Designing a minibinder against an SgcJ/EcaC family oxidoreductase

The target was an SgcJ/EcaC family oxidoreductase with this sequence: MVVLGLVAAALLAWAARGDDASAKPSSQPVVLSGDDATAAVDAAAKAAETIVAVSWQDYDQEVDEAAALMTQDFATKYRATAADIKDAFVADKTVVQARVVAQGVTHATRTEVQALVFLNQYISKDGGDTTYTPYRALVTVIHTQDGWVVSNLDTK

The binder started as: DFDFYDDDDYDYEYELEYKVKYSDDDDDDDYYFILNLNLGVKADENPFKLAERYIKEFAEYLGVSIKNYKLLSKKLLKQ

The predicted pose of the binder on its target:
Amino acid sequence: MVVLGLVAAALLAWAARGDDASAKPSSQPVVLSGDDATAAVDAAAKAAETIVAVSWQDYDQEVDEAAALMTQDFATKYRATAADIKDAFVADKTVVQARVVAQGVTHATRTEVQALVFLNQYISKDGGDTTYTPYRALVTVIHTQDGWVVSNLDTK
Amino acid sequence: DFDFYDDDDYDYEYELEYKVKYSDDDDDDDYYFILNLNLGVKADENPFKLAERYIKEFAEYLGVSIKNYKLLSKKLLKQ
Repeated sequence: MVVLGLVAAALLAWAARGDDASAKPSSQPVVLSGDDATAAVDAAAKAAETIVAVSWQDYDQEVDEAAALMTQDFATKYRATAADIKDAFVADKTVVQARVVAQGVTHATRTEVQALVFLNQYISKDGGDTTYTPYRALVTVIHTQDGWVVSNLDTK
Repeated sequence: DFDFYDDDDYDYEYELEYKVKYSDDDDDDDYYFILNLNLGVKADENPFKLAERYIKEFAEYLGVSIKNYKLLSKKLLKQ
């Protein structure tokens, strides 16, 4: 088995491992209007893309930008993991790009939305060939005075 | 140049939105999710068949059984 050399995937996988490997969305009905739920899901998807899309050249700045989309507690965990993998990421001259290909609301209240987000991840090292890796993430966003922010991200 | 990914692999790009009804028990039609898809397809690929695969995959990830699904909108983004 090959470690995929997916340092940015480790950031995403770390978030997935933080809770439950068999994570289930809530069975509660969606209680927000379509427009409010759409805004929360769009925020979740955009945040997931920003969190995953990291370049070795701007590593610290991009980690800061991703953390700014998170609650303080989640950002603290994210930064710890980002610090742990930084040396390998930079040494390999890794660039990760990401694009959301599907997203849906699985649970919504006025203050909390859980979104299932399908991502395509594109990874290159030292300007080499791009590796394509699909991922699935269950993203939780909460409504704050600053808008919808990520409180948790679980992948499988 | 900051290209996210190589778009040359697709002939068309669609934005599709579905309402997907499901239930954990047999008689409950109140539960649903809204699925937004950005799909790139080759000229010989059917975007609706690809969407159906994502719908089924979402339901499998959620651990739910699909009752039905309905296309709410279709938008061709790129040729």

All structures described here were computer models, and all outcomes were predicted from them rather than measured.

The first mutant put aspartate in place of Asn38, on the binder's second strand, and ranked about level with the start. Asn38 had formed a backbone hydrogen bond with the target's Val101, which aspartate only brushed. That loss seemed to cost little, but the mutation was not kept.

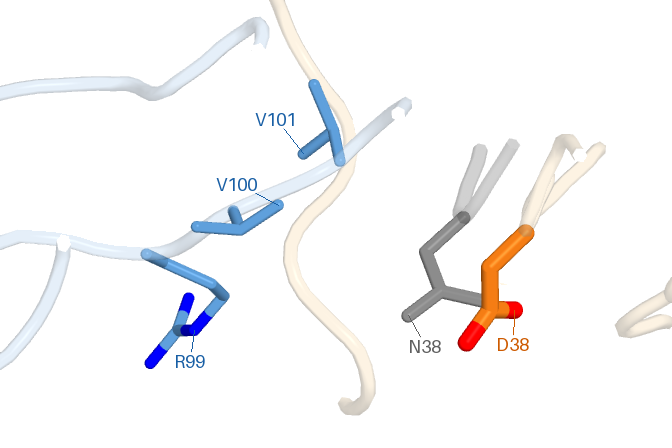
Aspartate in place of Asn38 near the target's Arg99, Val100 and Val101, with the old side chain gray, the new one orange and target residues blue. The close-ups each come from a single predicted structure, whose polar contacts are dashed; some don't hold up in repeat predictions, and the text doesn't count them.

Histidine in place of Asn38 also left the ranking about unchanged. The bond to Val101 faded again, while the binder shifted to bring its Tyr32 against the target's Pro29 and its Tyr61 against the target's Arg136. Gains and losses may have cancelled out.

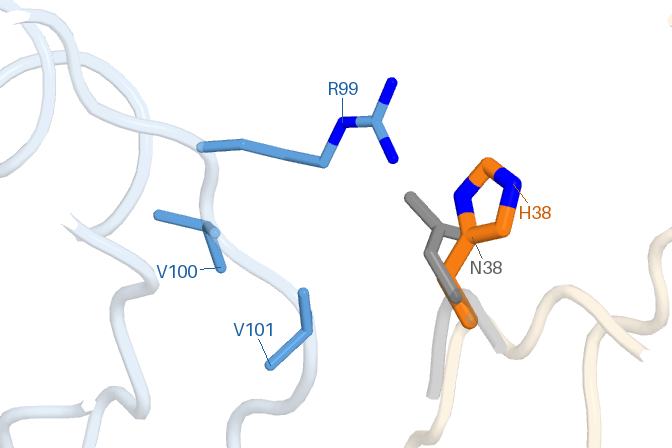
Histidine in place of Asn38, beside the target's Arg99, Val100 and Val101.

Glutamate in place of Tyr54, on the binder's helix, scored below the start. The tyrosine had rested on the target's Val101 and Phe118, and without it the binder could not be placed reliably. A charge was probably a poor match for that greasy patch.

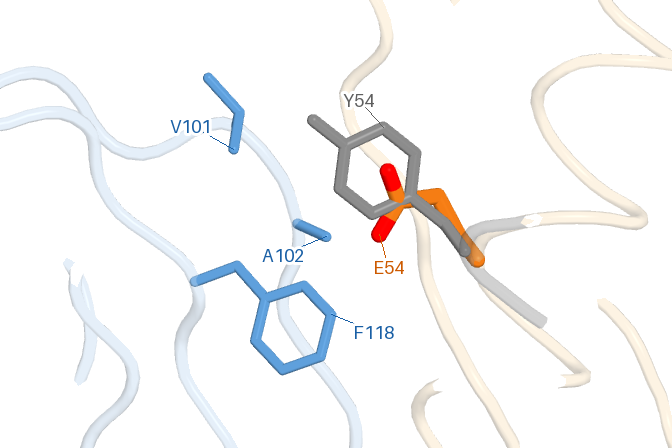
Glutamate in place of Tyr54, with the target's Val101, Ala102 and Phe118.

A double mutant, with phenylalanine in place of Tyr22 and serine in place of Tyr61, ranked worse. Tyr22, on the first strand, had no lasting contact, whereas Tyr61 on the helix had covered the target's Leu116, Leu138 and Lys156. The mutant's position was uncertain. Losing the ring at 61 was the likelier cause, though neither mutation was tested alone.

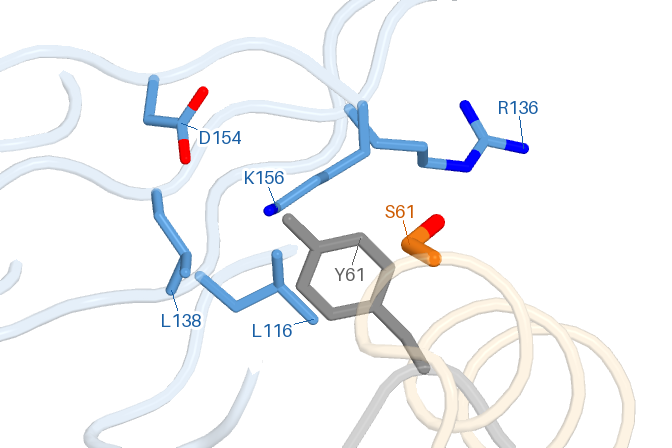
Serine in place of Tyr61, near the target's Leu116, Leu138 and Lys156.

With leucine in place of Phe58, the design scored below the start. This helix residue had lain across the target's Gly104, Leu116 and Phe118, and the mutant yielded no dependable complex. Glycine leaves room on a protein's surface, which a broad ring may have filled better than leucine.

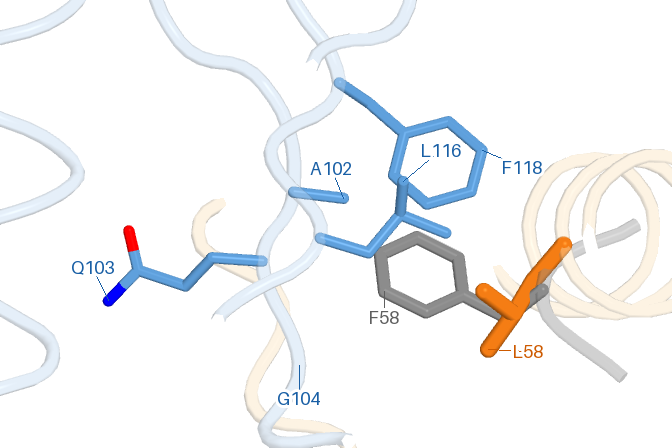
Leucine in place of Phe58, by the target's Gly104, Leu116 and Phe118.

Arginine in place of Glu13, on the first strand, ranked far better and became the best design so far. Glu13 had formed a salt bridge with the target's Arg99. The new arginine lay against that same residue despite their like charges, and the binder's Asp7 took over the salt bridge. Arginines can stack their flat ends, and Asp7 may have been a better placed partner, but the contacts did not fully explain so large a gain.

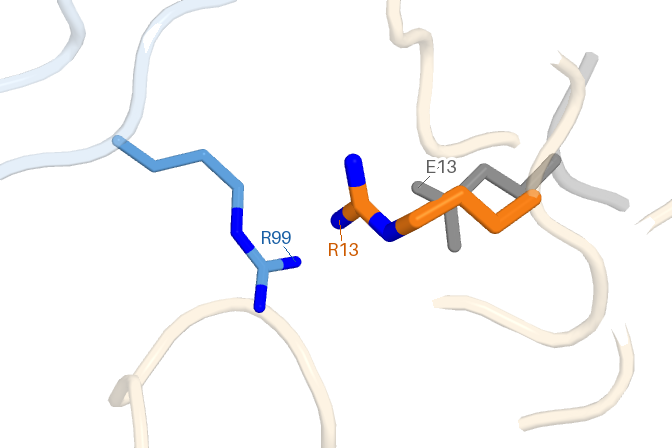
Arginine in place of Glu13, next to the target's Arg99.

Aspartate in place of Asn38, combined with serine in place of Asp44, scored below the best design so far. Here Asp38 kept the backbone bond to the target's Val101 and added a salt bridge and a hydrogen bond to its Arg99. Binder position 44, in a loop, had no stable contact either way. The contacts did not account for the drop, and either mutation could have caused it.

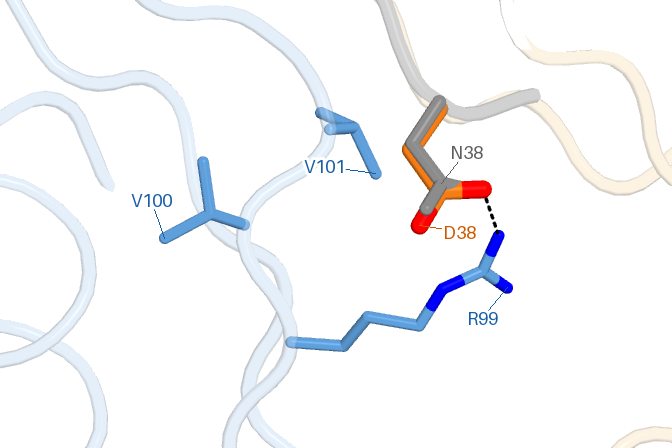
Aspartate in place of Asn38, with the target's Arg99, Val100 and Val101.

Phenylalanine in place of Leu35, on the second strand, ranked better and was carried forward with Arg13. Leucine had only grazed the target's Ala102, Gln103 and Gly104, while the ring settled onto them and reached Phe118. The binder's Tyr54 also gained the target's Ala102, and its Phe58 traded the target's Gln103 for Thr106. The larger side chain probably filled space above the small alanine and glycine.

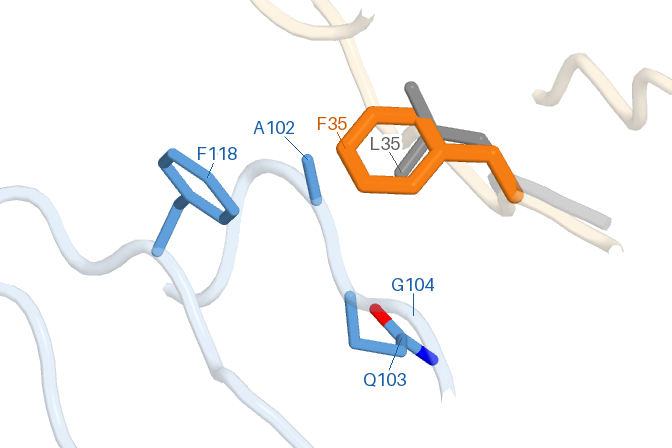
Phenylalanine in place of Leu35, by the target's Ala102, Gln103, Gly104 and Phe118.

Leucine in place of Tyr54 scored far below the best design so far. Tyrosine had spanned the target's Val101, Ala102 and Phe118, but leucine held only Phe118. Being hydrophobic was apparently not enough without the ring's reach.

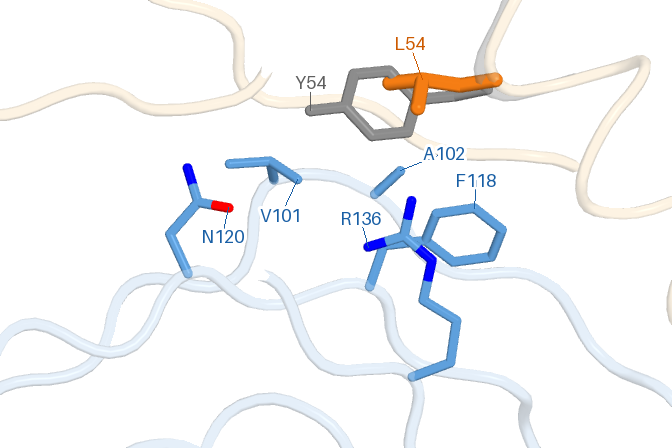
Leucine in place of Tyr54, near the target's Val101, Ala102 and Phe118.

Tryptophan in place of Tyr54 ranked far worse too. The tyrosine's seat on the target's Val101, Ala102 and Phe118 gave way to a complex too uncertain to interpret. The double ring may have been too bulky.

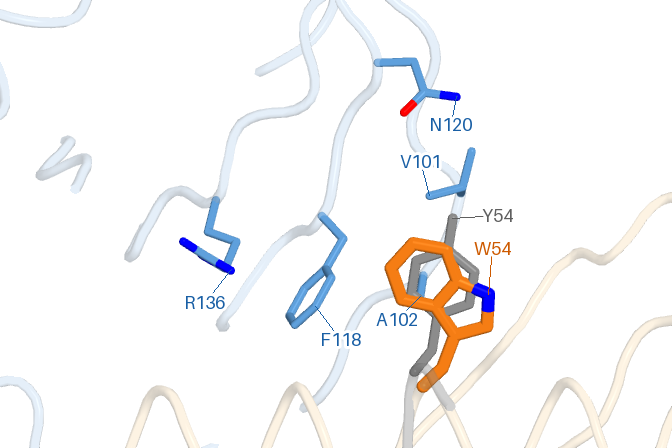
Tryptophan in place of Tyr54, beside the target's Val101, Ala102 and Phe118.

Isoleucine in place of Phe4, in the binder's N-terminal loop, made no real difference to the ranking and was not kept. Both side chains leaned on the target's Gln97, suggesting that this contact needed no ring. The binder's Asp6 stopped resting against the target's Tyr122, at little apparent cost.

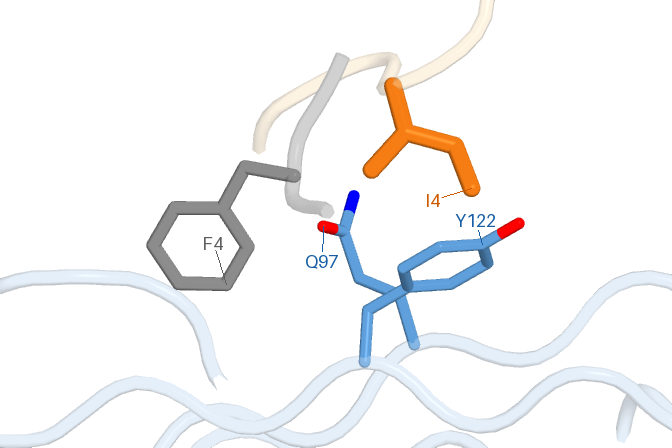
Isoleucine in place of Phe4 near the target's Gln97 and Tyr122, with the earlier binder overlaid on the new pose.

With phenylalanine in place of Tyr54, the design ranked far worse. The ring still met the target's Val101, Ala102 and Phe118, but the binder shifted. Its Phe2 and Tyr5 reached the target's Phe118 and Val101, respectively, while its Asp6 no longer lay against Tyr122. Only a hydroxyl had been removed, so that group seemed to matter, although the contacts did not show why.

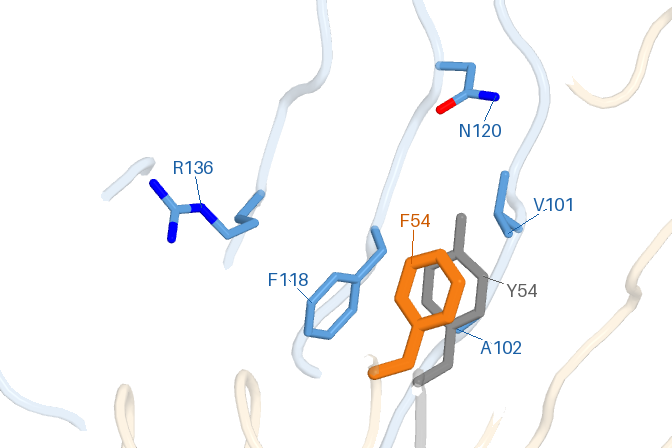
Phenylalanine in place of Tyr54, with the target's Val101, Ala102 and Phe118.

Histidine in place of Tyr31, together with tyrosine in place of Leu62, scored far below the best design so far. On the second strand, Tyr31 had pressed on the target's Pro29, whereas histidine just skimmed its Ser27. On the helix, Tyr62 kept leucine's contact with the target's Thr106 and added Lys24 and Pro25. The binder moved, and its Asp6 lost its packing with the target's Tyr122. The missing proline contact or the extra bulk at 62 could have been responsible.

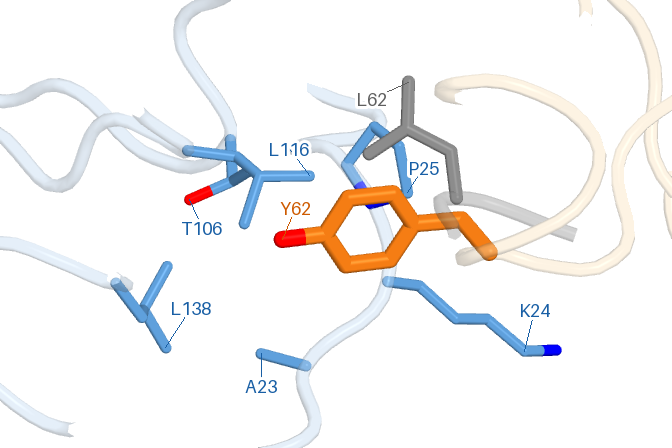
Tyrosine in place of Leu62, near the target's Lys24, Pro25 and Thr106.

Tryptophan in place of Asp6 ranked about the same and was set aside. This loop aspartate had touched and hydrogen bonded to the target's Tyr122, while tryptophan lay on its Gln97 instead, apparently an even trade.

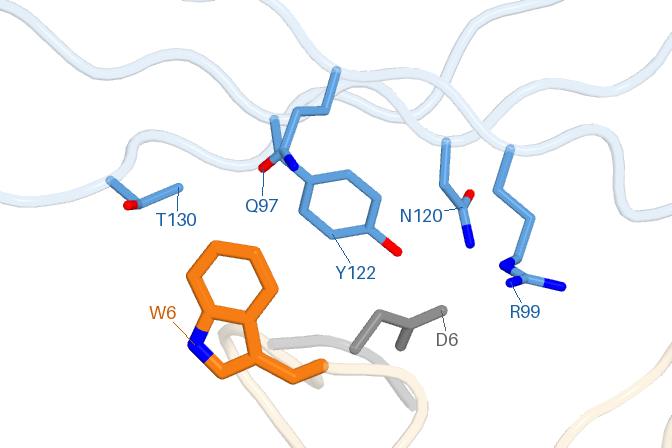
Tryptophan in place of Asp6, by the target's Gln97 and Tyr122.

Tyrosine in place of Phe35 ranked far worse. Phenylalanine had fitted against the target's Ala102, Gln103, Gly104 and Phe118, but the mutant found no reliable docking position. The added hydroxyl probably lacked room or a hydrogen bonding partner there.

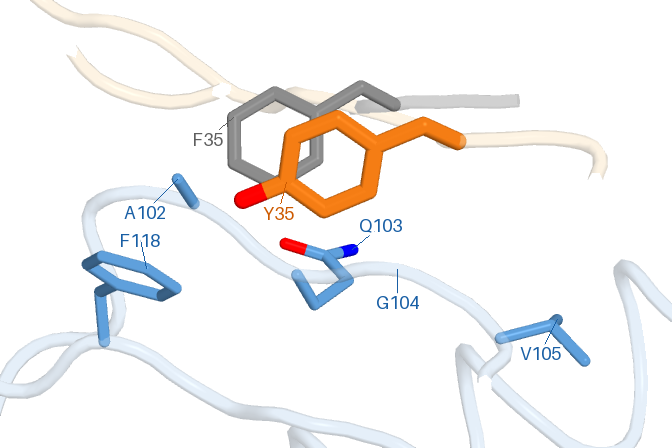
Tyrosine in place of Phe35, beside the target's Ala102, Gln103, Gly104 and Phe118.

A mutant with glutamate in place of Arg13 and alanine in place of Glu57 scored far below the best design so far. Unlike arginine, Glu13 made no lasting contact with the target's Arg99. On the helix, Ala57 still touched the target's Phe118 but could not keep glutamate's salt bridge to Arg136. Packing between the binder's Asp6 and the target's Tyr122 also disappeared. Undoing the earlier gain at 13 probably contributed, leaving the share of Glu57 unknown.

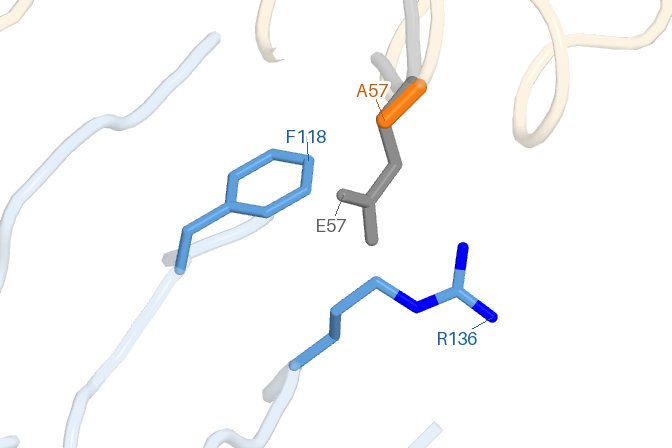
Alanine in place of Glu57, with the target's Phe118 and Arg136.

Glutamine in place of Tyr31, paired with leucine in place of Phe35, ranked worse. Glutamine gave up the target's Pro29 for a faint touch on Ser27. Leucine hardly reached the target's Ala102, Gln103 and Gly104, and the binder's Tyr54 lost Ala102. This agreed with the earlier benefit of Phe35, though the two effects could not be separated.

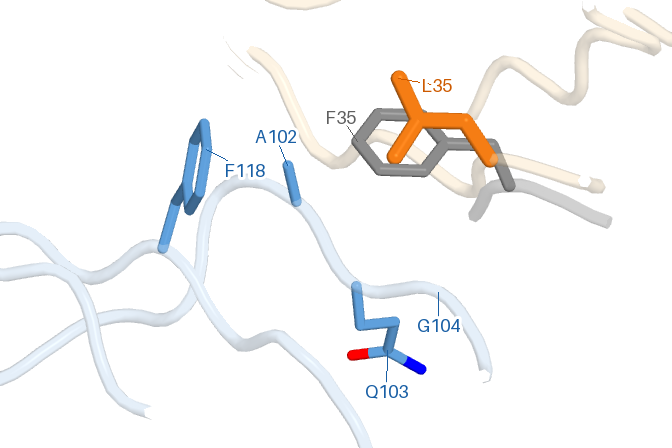
Leucine in place of Phe35, near the target's Ala102, Gln103, Gly104 and Phe118.

Valine in place of Leu37 and methionine in place of Leu62 together scored far above the best design so far, and both were kept. On the second strand, Leu37 had sat on the target's Ala102, while valine only brushed Val101 and Ala102. Methionine retained the target's Thr106 and extended to Pro25. In the binder's loop, Phe2 and Phe4 gained the target's Phe118, and Phe4 also met Pro134. The smaller valine may have made room for that loop, or flexible methionine may have seated the helix better, but neither was tested alone.

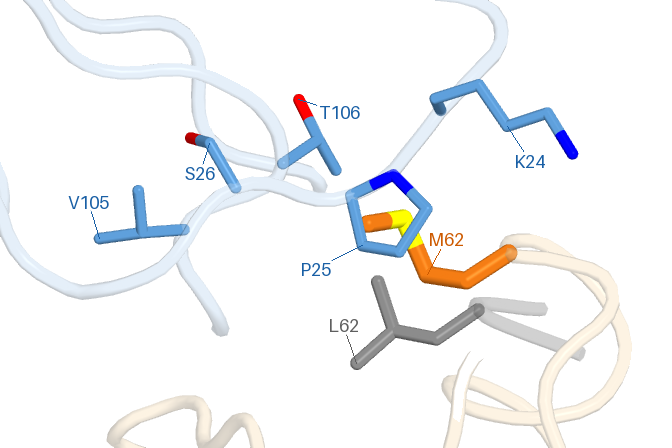
Methionine in place of Leu62, by the target's Pro25 and Thr106.

That mutant, carrying Arg13, Phe35, Val37 and Met62, was the best overall and ranked far better than the start, with a confidently predicted interface. Its sequence was: DFDFYDDDDYDYRYELEYKVKYSDDDDDDDYYFIFNVNLGVKADENPFKLAERYIKEFAEYMGVSIKNYKLLSKKLLKQ

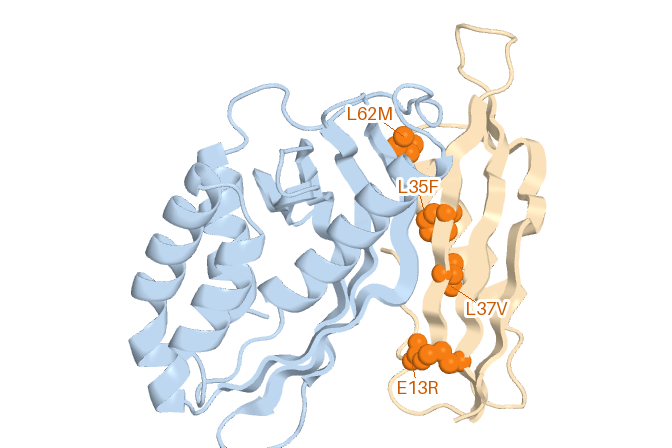
The whole final complex, with the target pale blue, the binder pale orange and side chains that differ from the start as orange spheres.

For this target, the predictions favored a binder that paired a strand with the target's Val101 and Gln103, through the backbone of Asn38 and Asn36, and covered the neighboring sheet with aromatic rings. The clearest preferences were phenylalanine at 35 and 58, over the target's Gly104 and Phe118, and tyrosine at 54, over its Val101, Ala102 and Phe118. Near the target's Arg99, they favored arginine at 13, with Asp7 supplying the salt bridge. Support for the binder's Tyr31, Glu57 and Tyr61, and for Val37 with Met62, came only from double mutants. Binder positions 4, 6 and 38 tolerated the single mutations tried, although those preceded the loop's final contacts.

The predictions argued against glutamate, leucine, tryptophan or even phenylalanine at 54, against leucine at 58, and against tyrosine or leucine at 35. They favored matching each ring to its own site, down to the hydroxyl, over simply adding bulk or salt bridges.